Student: The target is an archaeal protein containing a polymerase nucleotidyl transferase domain, and the binder is a nanobody, numbered sequentially along its chain.

Target: MEKQMKEGGILAIQKTGNVSFYTASRSEKYLLEKKLYNIRQLHESGLIEYIRIELSNPAIVLFGSYARGEDTEESDIDIYIETPSKNKAVLAKYEKQLKRKIQVFQHKNIKEITNLHLANNIINGLTLNNYIEVFT

Starting nanobody: EVQLVESGGGVVQPGGSLRLSCVASRIDLSDSTIAWYRQTPGNQRDWLATINDDGSTNYADSVKGRFTVSRDNAKNTVYLQMNSLRPEDTALYYCRDFGYDYWGQGTLVTVSS

Predicted complex (target, then binder):
């Protein structure tokens, strides 16, 4: 406690107005470390490899708060999958292992997404397998 | 700034029905992907239902057949119709937009006799 309070000087100043010590001190460095940890967890769980095999090496893009390291324990894992395959991944095993709902958006290409804010969110995500082609 | 506002929560007897509304400022919900969640004290938020930008819907097994998500483009509103309510449906209910990744403040549903 004492070490963390000194380490997070801003946290000491905001003690009465903000009870979340780690939020302010965690802005930049923590976000990077959390992002890297999240990517590693997805790969180590076997989820990415499973999707690669099941859906014929699709593009896989992680987006949303989990991709940005801004996730809480309650945040979903938001994944875009680009594949011509009509098969659907069965995710219950990985949801249990990762302790999170996995929200999947699966399309043949990004242009099928009519909501441009969602498409932009996906395009600015982290590509974990293959690639998406936005301009042709 | 985008805001999502849930409403329609309240107290209802077991077996009753409620319709929740999700309204947004500065977002056209007609082509948005919106999901409903609920949270009970001491637990994580549970996903319940999604209505996609193309109008397709998905439901969690726990609510399938009892809850229906829908969209009214004329009112820029996404609804959650909840039928056959049970005491375990008592929770704070939230809507979420996936484009902006925003959440509402929640609306409380209490199912009790």
């Amino acid at each position: 406690m004492e070490k963390q309070m000194k380490e997070g000087g801003i946290l000491a100043i905001q003690k009465t107005g903000n009870v979340s010590f780690y939020t302010a001190s965690r802005s930049e460095k923590y976000l990077l470390e959390k992002k890297l940890y999240n990517i590693r967890q997805l790969h180590e769980s076997g989820l990415i490899e499973y999707i690669r095999i099941e859906l014929s090496n699709p593009a896989i893009v992680l987006f949303g708060s989990y991709a940005r390291g801004e996730d809480t324990e309650e945040s979903d894992i938001d994944i875009y999958i680009e594949t011509p395959s009509k098969n659907k991944a069965v995710l219950a095993k990985y949801e249990k292992q990762l302790k999170r709902k996995i929200q999947v958006f699966q399309h043949k290409n990004i242009k099928e997404i009519t909501n441009l804010h969602l498409a932009n969110n996906i395009i600015n995500g982290l590509t974990l397998n293959n690639y998406i082609e936005v301009f042709t | 700034e985008v805001q999502l506002v849930e409403s329609g929560g309240g107290v209802v007897q077991p077996g009753g029905s409620l319709r929740l509304s999700c309204v947004a400022s500065r977002i056209d919900l007609s082509d948005s992907t919106i999901a409903w969640y609920r949270q009970t004290p001491g637990n994580q938020r549970d996903w319940l239902a999604t209505i996609n930008d193309d109008g397709s819907t998905n439901y969690a097994d726990s609510v399938k057949g009892r809850f229906t998500v829908s969209r009214d483009n004329a009112k820029n509103t996404v609804y959650l119709q909840m039928n056959s309510l049970r005491p375990e449906d008592t929770a704070l209910y939230y809507c979420r937009d996936f484009g902006y990744d925003y959440w509402g403040q929640g609306t409380l549903v209490t199912v009790s006799s």

How does it sit?

Tutor: It uses both its CDR loops and its framework. In CDR3, F98 rests against target D78, Q103 and F105, R96 forms salt bridges with target D76 and D78, D101 pairs with target R68, and Y100 meets target H117. In CDR1, T33 touches target F105 and D31 hydrogen-bonds to target N115, while D53 in CDR2 bonds to the backbone of target T114. Framework residues Y37, Q39, Q44, R45 and W47 reach target E73, E74, D76, K101 and Q103. All structures and binding effects here are computed, not measured.

Student: With D31N/S32A in the nanobody, is binding tightened or loosened?

Tutor: Tightened, by the look of the prediction. N31 keeps the aspartate's contacts with target N115 and adds a hydrogen bond to the backbone of target T114. An amide can donate to a backbone carbonyl where a carboxylate cannot, which may explain the gain. Position 32 only grazes N115 either way, though neither edit is tested alone. This becomes the baseline.

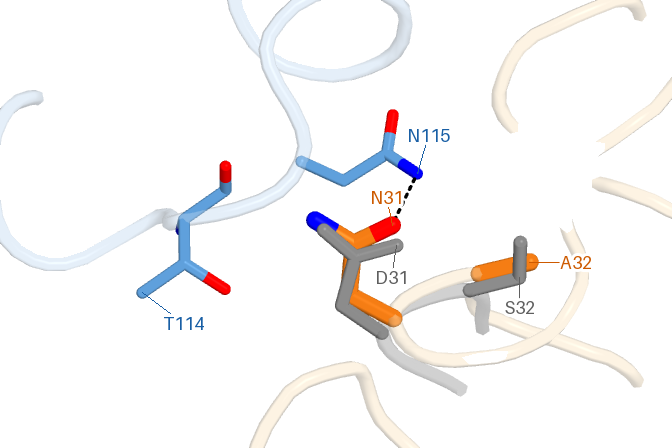
D31N/S32A beside target T114 and N115, with old side chains gray, new ones orange and target residues blue. Dashes in these pictures mark polar contacts in a single prediction; some don't hold up in repeat predictions, and the text doesn't count them.

Student: How does A32V/D53N/G99V alter the interaction?

Tutor: It is greatly diminished in the prediction, with no reliable binding arrangement. In the baseline, D53 hydrogen-bonds to target T114, A32 brushes target N115, and G99 lies near target H117, L118 and N121. Branched valines might crowd those spots, or the lost charge might matter; the causes can't be separated.

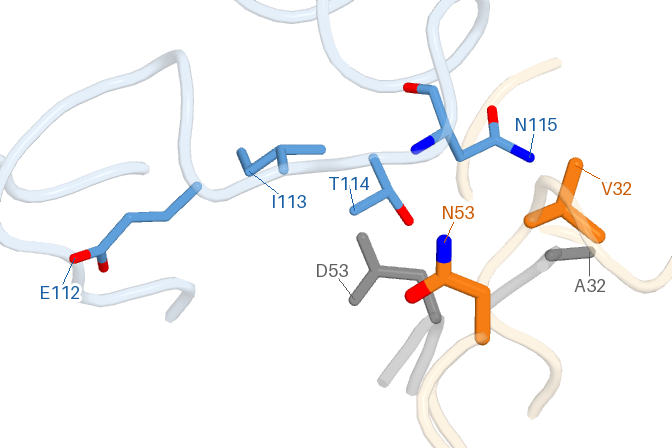
D53N and A32V laid onto the earlier pose, near target E112, I113, T114 and N115.

Student: Would you keep F98G or drop it?

Tutor: Drop it; predicted binding suffers badly, and the nanobody has no convincing placement. The F98 ring lies against target D78, Q103 and F105, while its backbone bonds to target N121. Glycine removes that ring and makes the loop more flexible. Since this is a lone edit, F98 looks like an anchor.

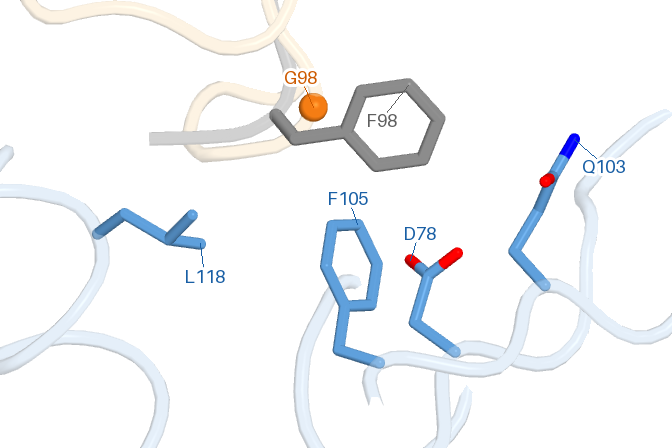
F98G laid onto the earlier pose, with target D78, Q103, F105 and L118.

Student: Is N31Y an upgrade?

Tutor: No, a predicted downgrade. Tyrosine keeps the backbone hydrogen bond to target N115 but loses the side-chain contacts there and the bond to target T114. Nanobody D53 now leans on N115, and Q44 slips off target E74. The ring seems unable to reproduce the short amide's bonding geometry.

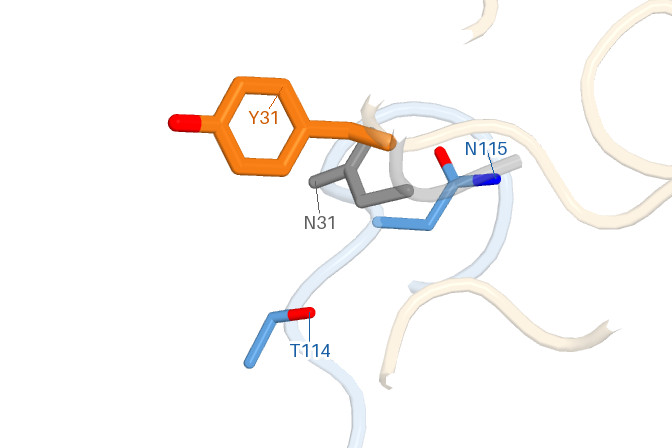
N31Y beside target T114 and N115.

Student: I'm deciding whether to order N31D/T33V/D101G. Does it bind better or worse than the baseline?

Tutor: Much worse, as modelled, with no dependable pose. The edits remove the amide that bonds to target T114, change the side chain touching target F105, and delete the salt bridge to target R68. The starting design docks with D31, so that edit alone seems an unlikely cause. Losing the salt bridge is plausible but unproven.

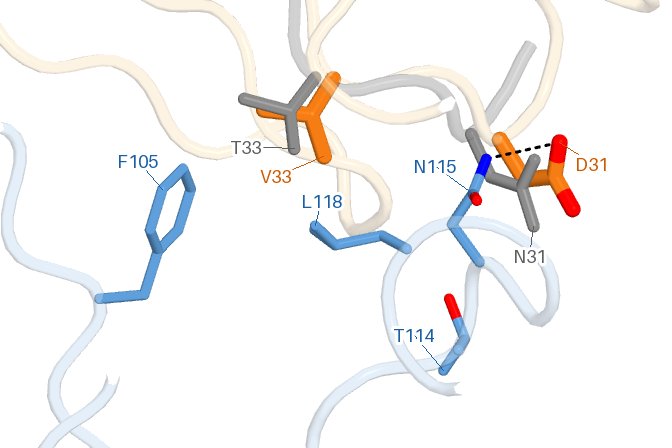
N31D and T33V, with target F105, T114, N115 and L118.

Student: Does G99R/Y100E make the binder stickier?

Tutor: No, far less sticky by prediction, and its position becomes uncertain. G99 has only faint contact with target H117, L118 and N121, and Y100 rests on H117. Arginine may not fit where glycine sits, and glutamate replaces an aromatic surface with a charge. Either could be responsible.

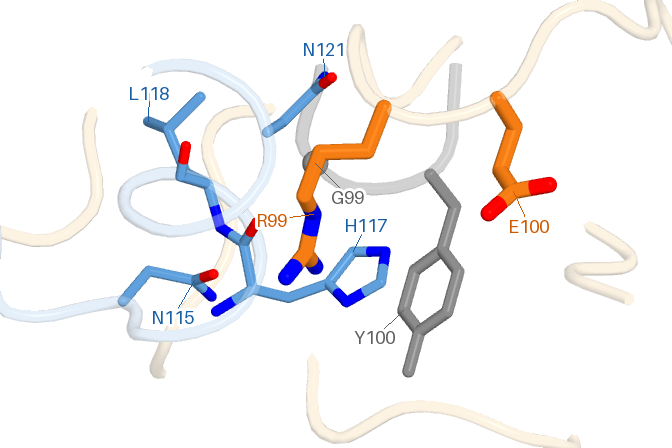
Y100E and G99R laid onto the earlier pose, near target N115, H117, L118 and N121.

Student: Does T57I/Y100T tighten or loosen binding?

Tutor: It tightens it, going by the model. T100 still touches target H117, so that contact doesn't require a ring. Nanobody D101 gains a hydrogen bond to target N121, while Q44 loses its contact with target E74. The smaller residue may let CDR3 settle differently. Position 57, in CDR2, has no lasting target contact before or after, but an indirect contribution remains possible. Both edits join the baseline.

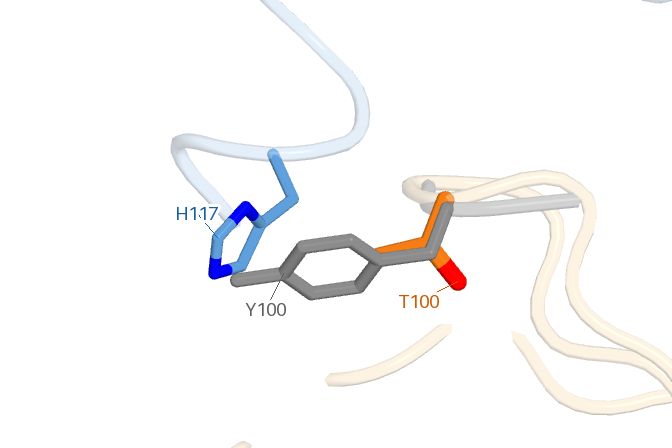
Y100T beside target H117.

Student: What does D53E do to the interaction?

Tutor: It is predicted to enhance it. Glutamate keeps the hydrogen bonds to target T114, adds one to the backbone of target N115, and lies against I113 and T114. The extra methylene probably helps the carboxylate reach along this target loop, although nanobody Y37 loses its bond to target Q103. E53 is carried forward.

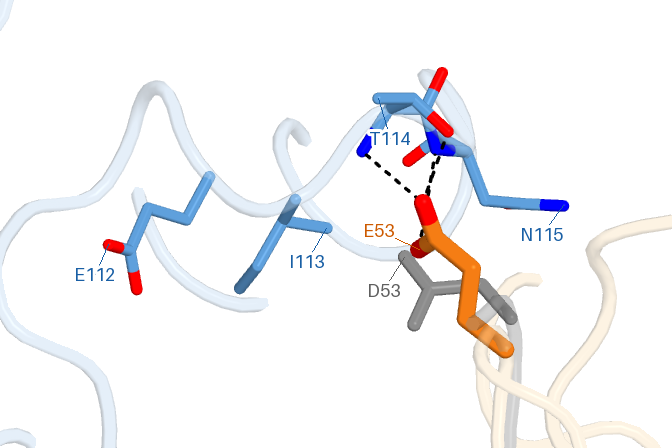
D53E with target E112, I113, T114 and N115.

Student: Keep or drop A32S/T33F/E53Y?

Tutor: Drop it; computed binding falls sharply, and no trustworthy complex emerges. Tyrosine removes the carboxylate that bonds to target T114 and N115, while phenylalanine puts a large ring where threonine meets target F105. Crowding is a reasonable guess. Serine at 32, near N115, is less suspect because the starting design has it.

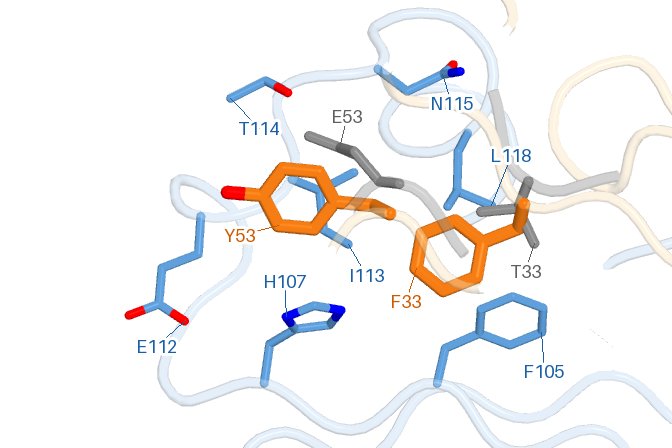
E53Y and T33F among target F105, H107, E112, I113, T114, N115 and L118.

Student: Would F98W/D101N be an upgrade?

Tutor: No, a large predicted downgrade, without a settled pose. Tryptophan stays aromatic but may be too big for the space beside target D78, Q103 and F105. Asparagine would relieve D101's repulsion from target D78, but it gives up the salt bridge to target R68. Conservative as both edits look, the pair is poorly tolerated.

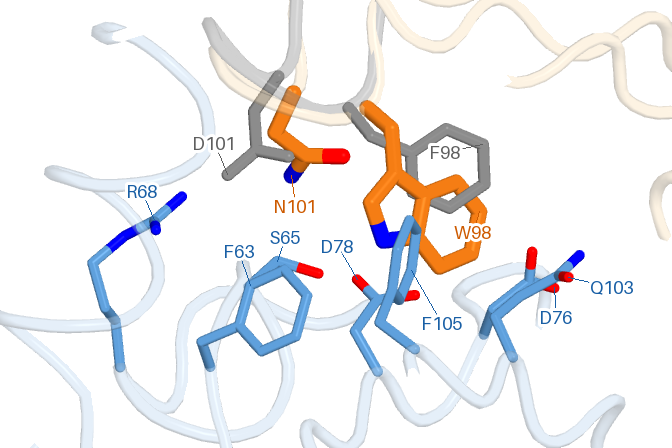
F98W/D101N laid onto the earlier pose, with target F63, S65, R68, D76, D78, Q103 and F105.

Student: If I order N31D/A32S/E53D, should I expect better or worse binding than the baseline?

Tutor: Worse; predicted binding drops. D31 holds target N115 but loses T114, and the shorter D53 now only skims T114. S32 gains a hydrogen bond to N115, and nanobody R45 gains a salt bridge to target E74. These apparently don't make up for the weaker hold on the I113 to N115 loop.

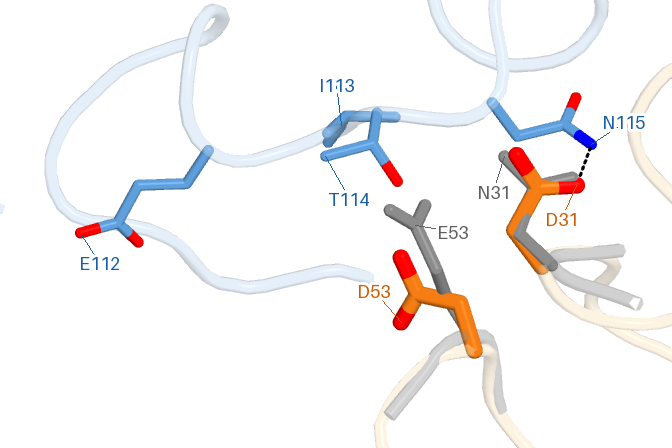
E53D and N31D beside target E112, I113, T114 and N115.

Student: Is F98S/D101S any stickier?

Tutor: No, it is expected to be much less sticky, with no credible docking. Serine can replace neither the ring against target Q103 and F105 nor the charge facing target R68. Given F98G, losing the ring could be enough, so this says little about D101 itself.

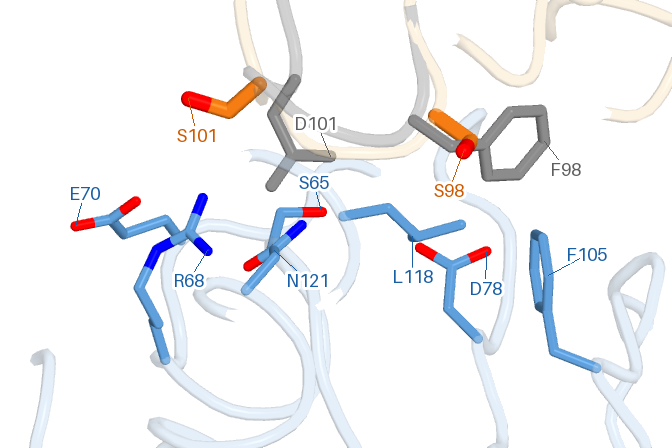
F98S/D101S laid onto the earlier pose, with target S65, R68, E70, D78, F105, L118 and N121.

Student: With T33V/E53D/G55D, is binding tightened or loosened?

Tutor: Tightened, the prediction suggests. Valine swaps threonine's hydroxyl for a methyl and touches target L118 as well as F105, which suits that hydrophobic patch. D53 gives up glutamate's snug contact with target I113 and T114, but here keeps the hydrogen bonds to T114 and N115. D55, like the glycine before it, makes no stable target contact. Nanobody Y37 regains target Q103, and T100 leaves target H117.

V33 is a tempting explanation, though it isn't isolated. T33V and E53D each appeared in a losing variant, so accompanying edits evidently matter. This is the new baseline.

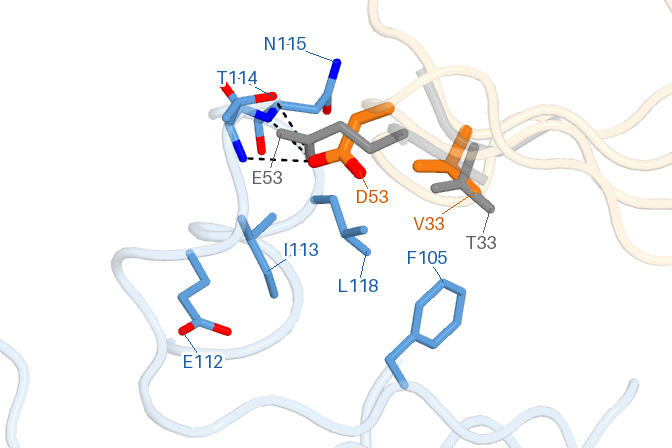
E53D and T33V with target F105, E112, I113, T114, N115 and L118.

Student: How does N31Y alter the interaction on this baseline?

Tutor: The modelled interaction is greatly diminished. Again only the backbone bond to target N115 survives, while the side-chain contacts and the bond to target T114 disappear. Losing on both backgrounds supports a need for a compact polar residue here. The contacts don't explain why the penalty is larger this time.

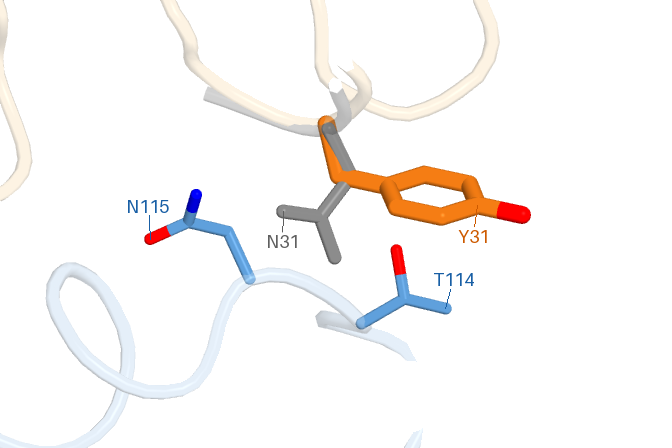
N31Y next to target T114 and N115.

Student: Would you keep N31H/A32P?

Tutor: Drop it; predicted binding suffers. Histidine can hydrogen-bond, yet like tyrosine it retains only the backbone bond to target N115. P32 grazes N115 as alanine does, and nanobody D53 picks up contact with it. The lost amide contacts probably matter, though proline may also constrain CDR1.

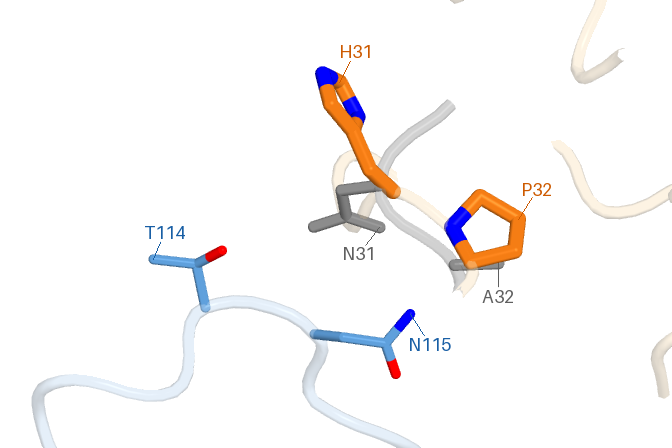
N31H/A32P beside target T114 and N115.

Student: Which design is best overall?

Tutor: The one carrying D31N/S32A/T33V/G55D/T57I/Y100T, with position 53 back at aspartate. It is predicted to bind far better than the start, with a confidently modelled interface.

Final nanobody: EVQLVESGGGVVQPGGSLRLSCVASRIDLSNAVIAWYRQTPGNQRDWLATINDDDSINYADSVKGRFTVSRDNAKNTVYLQMNSLRPEDTALYYCRDFGTDYWGQGTLVTVSS

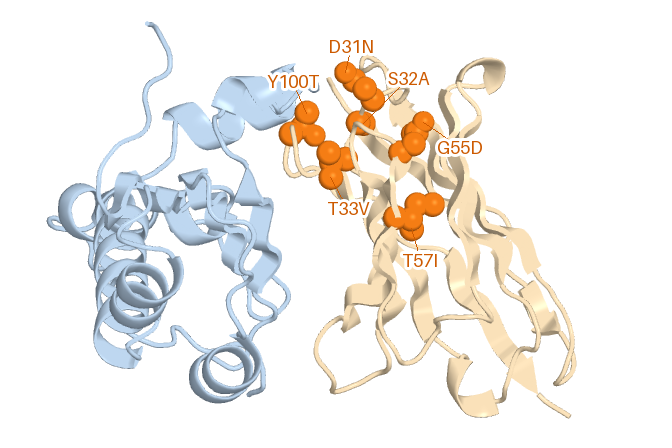
The whole final complex, with the target pale blue, the binder pale orange and side chains that differ from the start as orange spheres.

Student: So what does this target want from a binder?

Tutor: The predictions favor phenylalanine at nanobody position 98, against target D78, Q103 and F105. They favor short or acidic partners for the target's T114 and N115 loop: asparagine at 31, and aspartate or glutamate at 53, depending on context. A small hydrophobic residue at 33 appears to suit target F105 and L118.

The best design also keeps D101 facing target R68 and N121, R96 facing target D76 and D78, and framework contacts such as Y37 with target D76 and Q103. R96 and the framework contacts are never edited, so their importance is inferred. Position 100 accepts threonine.

The predictions argue most clearly against stripping the ring from 98 or putting one at 31. Replacing G99 or D101, or placing aromatics at 33 and 53, also looks risky, though that evidence comes only from combined edits.